Scientist: The target is a glutaredoxin domain-containing protein from Bacillaceae: MKITVYINPACNPCKALKHWLWKNNVEFIEKDVINDESAAQELRNLNVNFTPYTVIETADVKHEVSGTDIKKISEILSLDETVKGL

The starting antibody Fv, numbered sequentially along each chain, is: VH: EVQLVESGGGLVQPGGSLRLSCAASGFWDSYSDYNWVRQAPGKGLEWVGEIRAKFAGFTTHYAESVKGRFTISRDDSKNSLYLQMNSLKTEDTAVYYCAREGLKYADDDDDDDYMGPWGQGTTVTVSS VL: DIVMTQTPLSLSVTPGQPASISCKSSQSLLGRIPNKSLNWVLQKPGQSPQRLIYEGSKRDSGVPDRFSGSGSGTDFTLKISRVEAEDVGVYYCMQERKNWTFGQGTKLEIK

Structure prediction before any mutation:
């Protein structure tokens, strides 16, 4: 399973999402669309002009989540939020 | 520089209720989680609970010692955090502090770091 | 909960001499970014707590360079290379990997 998060480093929702992922021990690849033209092109190829944007790839399925919809991310990853962090 | 100011402490009898407030005198971040911490007289620091940001559904977590008796809430429009304390016990006697949990990044010290400025606290005394 | 255990609980140090405080966690604090969740907090006499060290080894703003943090996983150390009178107080390690928990505190005194 591969998780990629496209971010703008100055965007507060991006910062909040990264922090939330860290609290839930979720490993992800961060792609900075401001300072990395390759990342910016990837996001354009997805027809997305908004950050944060999360792509979750399993063996069979690709999920795309706009913004800070951590409810959807939690459902896709089957996370338990009753305990802070692990 | 003080960013968070606790208030609402006082003397209350066992079984009573009290509501504490924590207001930002400067920076308030609606994307941050906020925590309550207490210190009983002559004792160490004890975490009381947290409330997560709006995007995370305002989810709350509590220390076992206060679960079911204390409720944390927040109002981002008033830059304020609250602690409703019910069924108070003598063991709840403490100075109560609020603290912002900073947003952390993989990179630079100069970013929007965790700022743990603890205010002066507000004192709760539970005594007959 | 992650239990944080500090040793010693009390130190009496001659000014100019070094001091060292150990903190052990009951579970590993390693994550995607090592030591991100380990802090040291100082409470000076009559004052509120203030953060001293974050992310295991980074000094907060205004903290003198005689303070250094080290360690990872379950074993962490705070060192003061030369203790000064202003360093008196109670030092706590704390973790934010899960629900915050604090060590018992180490009281540092002069003499």
């Amino acid at each position: 399973m591969k998780i990629t998060v496209y971010i703008n480093p100055a965007c507060n929702p991006c910062k909040a999402l990264k922090h939330w992922l860290w609290k839930n021990n979720v490993e992800f690849i961060e792609k900075d669309v401001i300072n990395d033209e390759s990342a910016a092109q990837e996001l354009r190829n997805l027809n997305v002009n908004f950050t944060p944007y999360t792509v979750i790839e399993t063996a069979d399925v690709k999920h795309e989540v706009s913004g800070t919809d951590i409810k959807k991310i939690s459902e896709i990853l089957s996370l338990d939020e009753t305990v802070k962090g692990l | 520089e003080v960013q968070l100011v606790e208030s609402g402490g006082g003397l209350v009898q066992p079984g009573g209720s009290l509501r504490l407030s924590c207001a930002a005198s400067g920076f308030w971040d609606s994307y941050s989680d906020y925590n309550w911490v207490r210190q009983a007289p002559g004792k160490g620091l004890e975490w009381v609970g947290e409330i997560r940001a709006k995007f995370a559904g305002f989810t709350t977590h509590y220390a076992e010692s206060v679960k079911g008796r204390f409720t944390i809430s927040r109002d981002d429009s008033k830059n304020s955090l609250y602690l409703q304390m019910n069924s108070l016990k003598t063991e709840d006697t403490a100075v109560y502090y609020c603290a912002r949990e900073g947003l952390k990044y993989a990179d630079d010290d100069d970013d929007d770091d965790y700022m743990g400025p603890w205010g002066q606290g507000t004192t709760v005394t539970v005594s007959s | 909960d992650i239990v944080m255990t500090q040793t010693p609980l009390s130190l009496s140090v001659t000014p100019g001499q070094p001091a060292s405080i150990s903190c052990k966690s009951s579970q590993s604090l390693l994550g995607r970014i090592p030591n991100k969740s380990l802090n040291w907090v100082l409470q000076k006499p009559g004052q509120s707590p203030q953060r001293l060290i974050y992310e295991g080894s980074k000094r907060d703003s205004g903290v003198p360079d005689r303070f250094s943090g080290s360690g990872s996983g379950t074993d962490f150390t705070l060192k003061i290379s030369r203790v000064e009178a202003e360093d008196v107080g109670v030092y706590y390690c704390m973790q934010e990997r899960k629900n915050w928990t604090f060590g018992q505190g180490t009281k540092l005194e002069i003499k």

Colleague: All structures and binding effects here are computed predictions, not measurements.

Scientist: What happens with heavy D33Y and light N35I?

Colleague: This mutant is predicted to bind better and becomes the current lead. In CDR-H1, Tyr33 trades a salt bridge to target Lys23 for packing against target His19 and Lys23. In CDR-L1, Ile35 meets target Trp22, where asparagine had no steady contact. Covering these helix residues plausibly helps, though the pose also shifts.

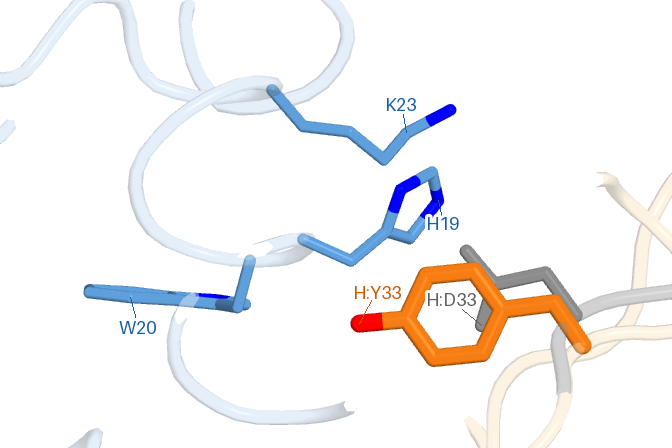
Heavy D33Y, with the old side chain gray, the new one orange, and target His19, Trp20 and Lys23 blue. Throughout, dashed lines are the polar contacts of just the one model drawn; a bond that most other predictions lack is treated as absent in the text.

Scientist: And adding heavy K104Y with light G31A?

Colleague: Predicted binding is about the same, so neither is kept. Tyr104 in CDR-H3 replaces a backbone hydrogen bond to target His19 with packing, and light Ala31 reaches target Trp22. Heavy Glu50 loses its salt bridge to target Lys23, perhaps cancelling any gain.

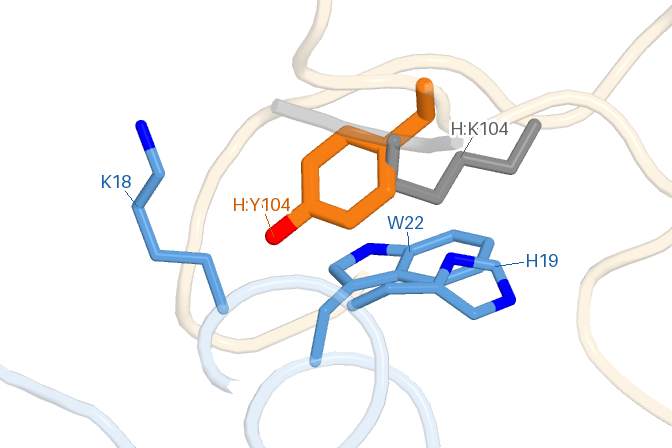
Heavy K104Y with target Lys18, His19 and Trp22.

Scientist: What about heavy W28S and light R32K?

Colleague: They are predicted to boost binding, and both are kept. Heavy position 28 has no steady target contact either way. Light Lys32 retains the backbone hydrogen bond to target Asn25, with less contact at target Glu27. The contacts don't explain the improvement.

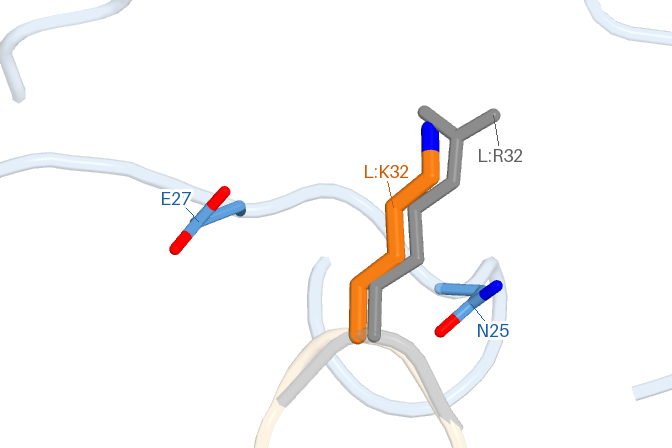
Light R32K with target Asn25 and Glu27.

Scientist: Heavy E50D and light R97K both preserve charge. How do they fare?

Colleague: The mutant is predicted to bind more weakly and is dropped. The shorter Asp50 in CDR-H2 no longer reaches target Lys23, and Lys97 in CDR-L3 loses arginine's hydrogen bond to the backbone of target Trp22. Reach and shape seem to matter beyond charge.

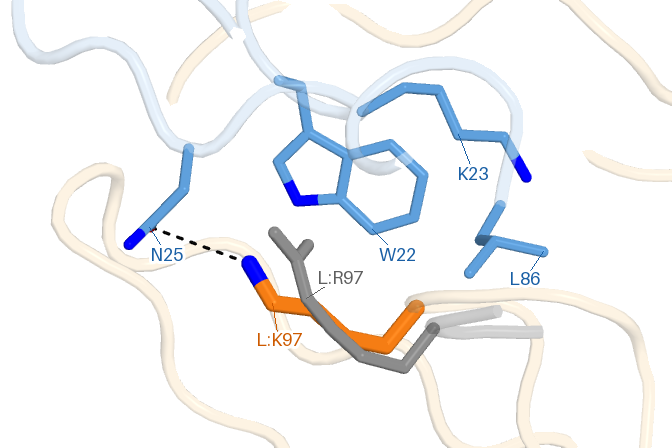
Light R97K with target Trp22, Lys23, Asn25 and Leu86.

Scientist: What do heavy Y31T, heavy R52Y and light R97S do?

Colleague: Together they are predicted to diminish binding, so the current lead stands. Heavy Tyr52 lies against target Trp20 and Lys23, but heavy Thr31 loses target Asn12 and Pro13, and light Ser97 only grazes target Trp22. The two smaller side chains may leave gaps, though a shifted pose complicates that reading.

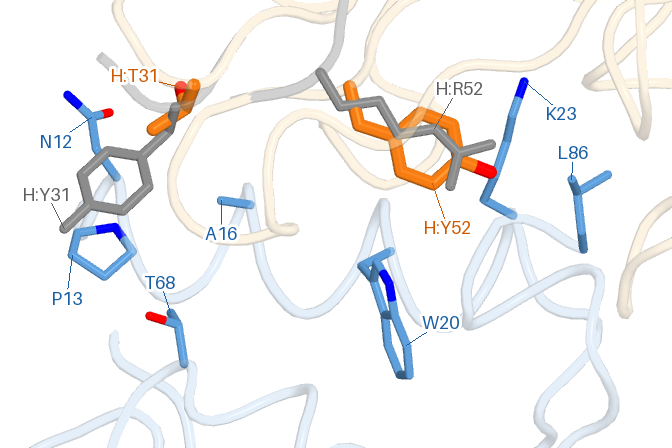
Heavy R52Y and Y31T with target Asn12, Pro13, Ala16, Trp20 and Lys23.

Scientist: And light G31Y with light R97L?

Colleague: That pair is predicted to bind far worse and is discarded. Light Tyr31 gains packing against target Trp22 and Asn25, but light Leu97 gives up arginine's hydrogen bond and its contact with target Trp22 and Leu86. The added ring apparently cannot compensate.

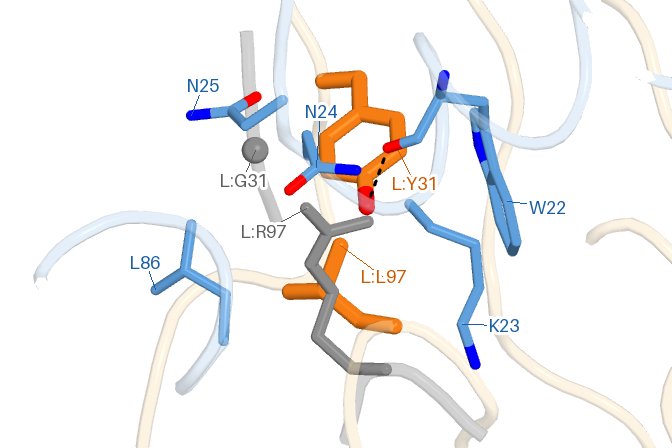
Light G31Y and R97L with target Trp22, Lys23, Asn25 and Leu86.

Scientist: How about heavy Y31W and F55Y?

Colleague: Predicted binding is essentially unchanged, and the current lead stays. Heavy Trp31 still covers target Asn12, Pro13 and Ala16. Tyr55 in CDR-H2 keeps target Ala16, Trp20, Thr68 and Ile70, adding a hydrogen bond to that alanine's backbone. Both sites seem to tolerate another aromatic ring.

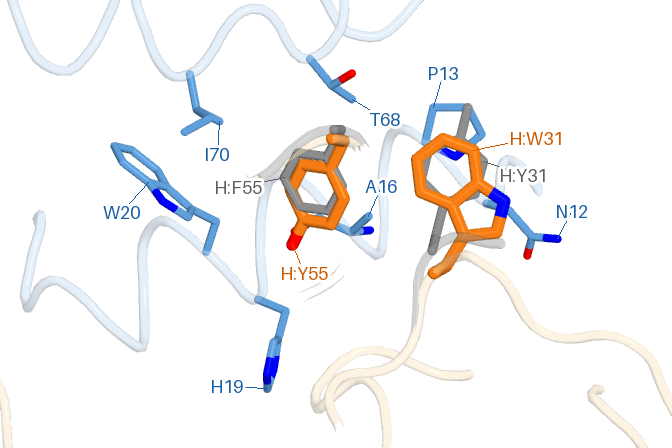
Heavy F55Y and Y31W with target Asn12, Pro13, Ala16, Trp20, Thr68 and Ile70.

Scientist: What comes of heavy F55L, heavy Y105F and light R97L?

Colleague: This mutant is predicted to bind worse and is set aside. Heavy Leu55 loses target Trp20, and light Leu97 loses target Trp22. Heavy Phe105 moves from target Phe28 to Lys18, His19 and Trp22, but the lost tryptophan contacts may count for more.

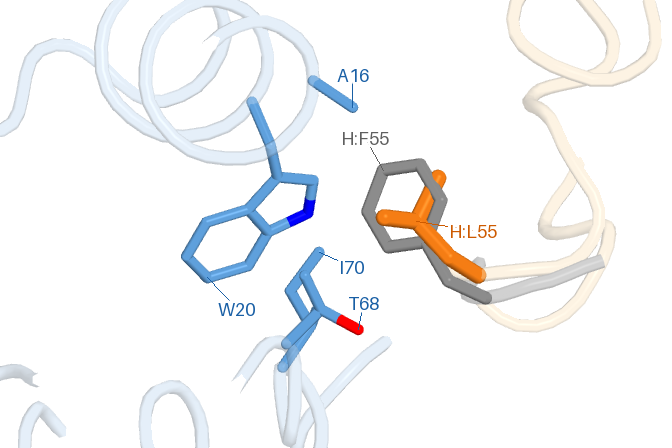
Heavy F55L with target Ala16, Trp20, Thr68 and Ile70.

Scientist: And heavy E50K with heavy D112S?

Colleague: They are predicted to diminish binding sharply, and neither is kept. Heavy Lys50 puts a positive charge beside target Lys23, where glutamate formed a salt bridge. Ser112 in CDR-H3 gives up another, to target Lys15. These lysines appear to favor acidic partners.

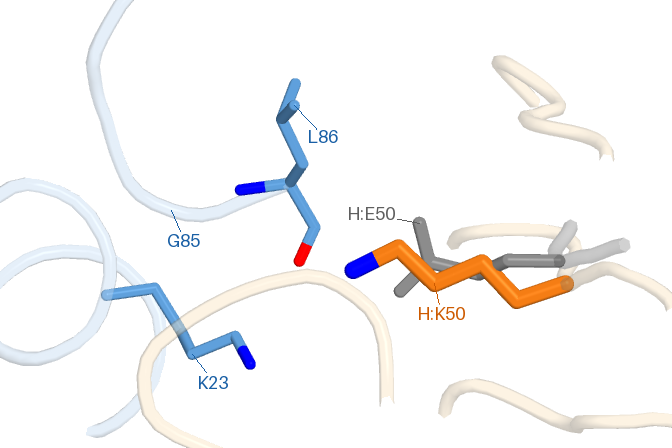
Heavy E50K with target Lys23, Gly85 and Leu86.

Scientist: What about heavy Y33D, heavy F55L and light S37G?

Colleague: The mutant is predicted to bind far more weakly and is dropped. Heavy Asp33 loses tyrosine's packing without recovering its original salt bridge, and heavy Glu50 loses its own to target Lys23. Heavy Leu55 again misses target Trp20, while light Gly37 hardly reaches target Trp22. The losses probably accumulate.

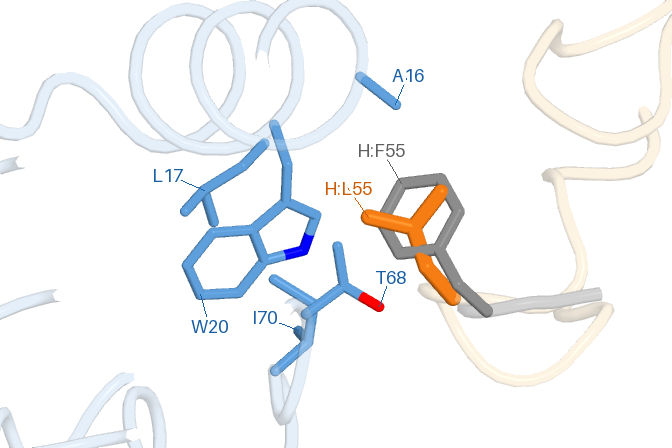
Heavy F55L with target Ala16, Leu17, Trp20, Thr68 and Ile70.

Scientist: How do heavy R52Y, heavy G57L and light G31S fare?

Colleague: This mutant is predicted to bind more tightly and becomes the current lead. In CDR-H2, Tyr52 removes a positive charge near target Lys23 and adds contact with target Trp20, while Leu57 reaches target Ile70, which glycine did not. Light position 31 still just brushes target Asn25. Less repulsion and more hydrophobic contact could explain it, but R52Y also appeared in a losing combination and cannot take the credit alone.

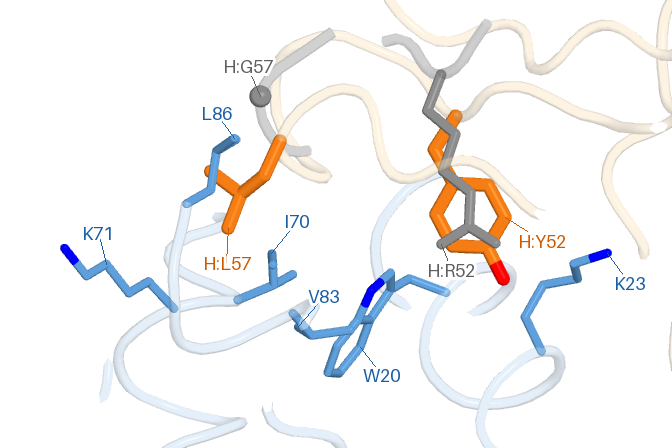
Heavy R52Y and G57L with target Trp20, Lys23 and Ile70.

Scientist: What happens with heavy Y31F and F55I?

Colleague: The pair is predicted to bind worse, so neither stays. Heavy Phe31 keeps tyrosine's contacts, but heavy Ile55 loses target Trp20, and nearby heavy Leu57 leaves target Ile70. As with leucine, an aliphatic side chain seems a poor substitute for the ring at heavy position 55.

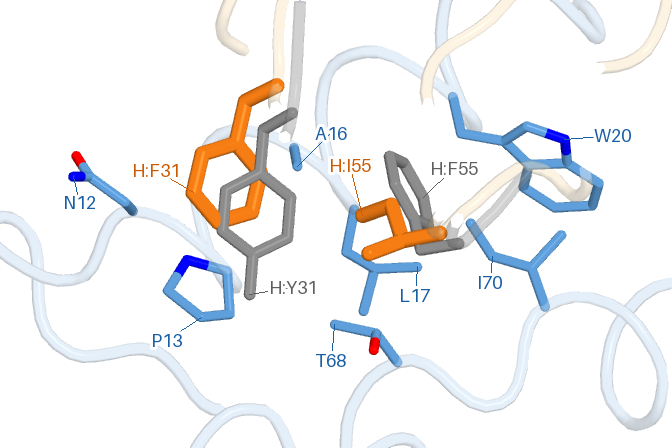
Heavy F55I and Y31F with target Asn12, Pro13, Ala16, Trp20 and Ile70.

Scientist: And heavy Y52E with heavy L103D?

Colleague: Much weaker binding is predicted, and the current lead holds. Heavy Glu52 leaves target Trp20 and Lys23 for a salt bridge with target Lys84. Asp103 in CDR-H3 loses leucine's packing against target His19. Even near lysines, acids apparently cannot replace these packing residues.

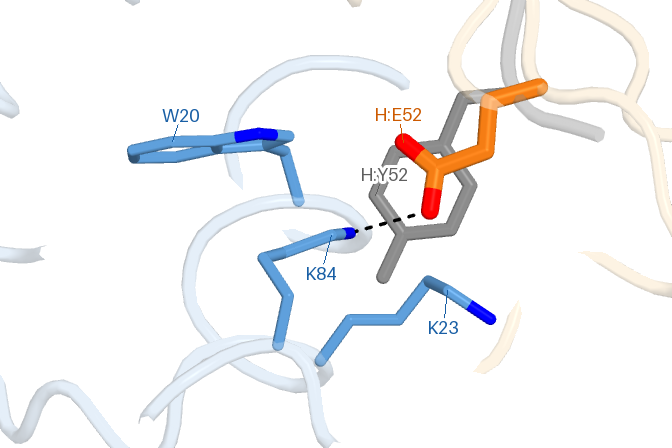
Heavy Y52E with target Trp20, Lys23 and Lys84.

Scientist: What about heavy A56G and Y105I?

Colleague: This mutant is predicted to bind far worse and is discarded. Heavy Ala56 only skimmed target Trp20 and Ile70, whereas heavy Tyr105 rested against target Lys18, Trp22 and Phe28. Losing that ring could matter, but the mutant's modelled placement is too uncertain to read new contacts.

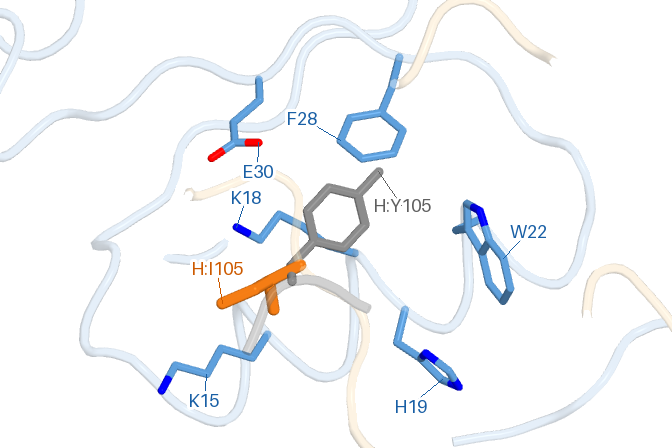
Heavy Y105I with target Lys18, Trp22 and Phe28.

Scientist: And heavy Y31K, light S31G and light I35F?

Colleague: They are predicted to diminish binding greatly, and none is kept. Heavy Lys31 loses target Pro13 and Ala16 and only grazes Asn12. Light Phe35 scarcely meets target Trp22, where isoleucine packed, and light position 31 remains marginal. Lost packing at the first two sites is a likely cause.

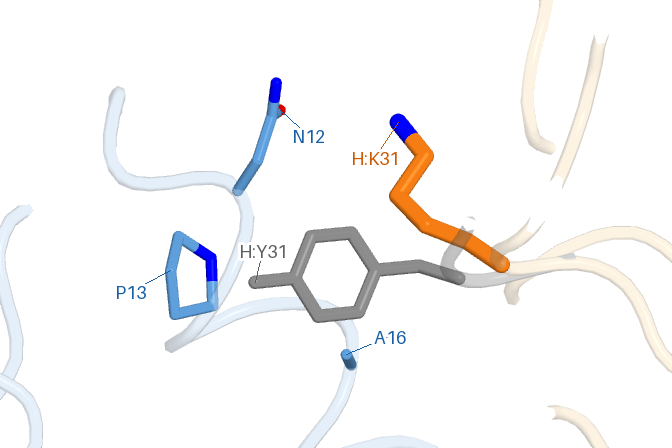
Heavy Y31K with target Asn12, Pro13 and Ala16.

Scientist: Which design is best overall?

Colleague: The current lead, which is predicted to bind far better than the start. It carries heavy W28S, D33Y, R52Y and G57L, plus light G31S, R32K and N35I: VH: EVQLVESGGGLVQPGGSLRLSCAASGFSDSYSYYNWVRQAPGKGLEWVGEIYAKFALFTTHYAESVKGRFTISRDDSKNSLYLQMNSLKTEDTAVYYCAREGLKYADDDDDDDYMGPWGQGTTVTVSS VL: DIVMTQTPLSLSVTPGQPASISCKSSQSLLSKIPIKSLNWVLQKPGQSPQRLIYEGSKRDSGVPDRFSGSGSGTDFTLKISRVEAEDVGVYYCMQERKNWTFGQGTKLEIK

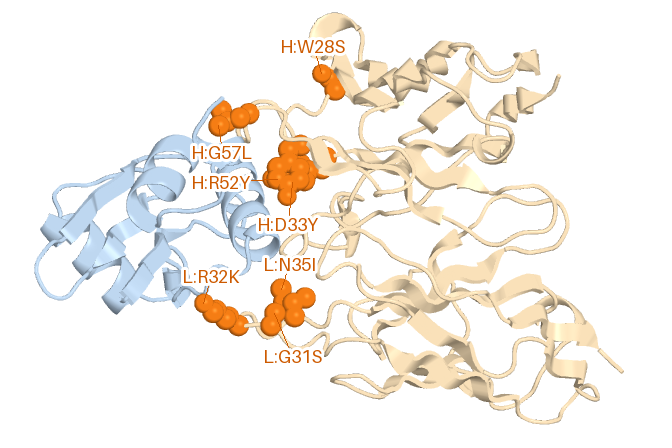
The final complex, with the target pale blue, the binder pale orange and side chains that differ from the start as orange spheres.

Scientist: So what does this target want from a binder?

Colleague: The predictions favor packing along the target helix from Asn12 to Lys23, though the mutations came in groups, so individual roles are inferred. Aromatic rings suit heavy positions 31, 33, 52, 55 and 105. Aliphatic side chains fill in around them: heavy Leu57 on target Ile70, heavy Leu103 on target His19, and light Ile35 on target Trp22. Acids meet the lysines, with heavy Glu50 and Glu101 at target Lys23, and heavy Asp110 and Asp112 at target Lys15.

The predictions disfavor positive charge near target Lys23, shortening heavy Glu50, and exchanging those rings for small, aliphatic or charged side chains. They also favor keeping light Arg97: it is not among the final design's main contacts, but every mutant replacing it is predicted to bind worse.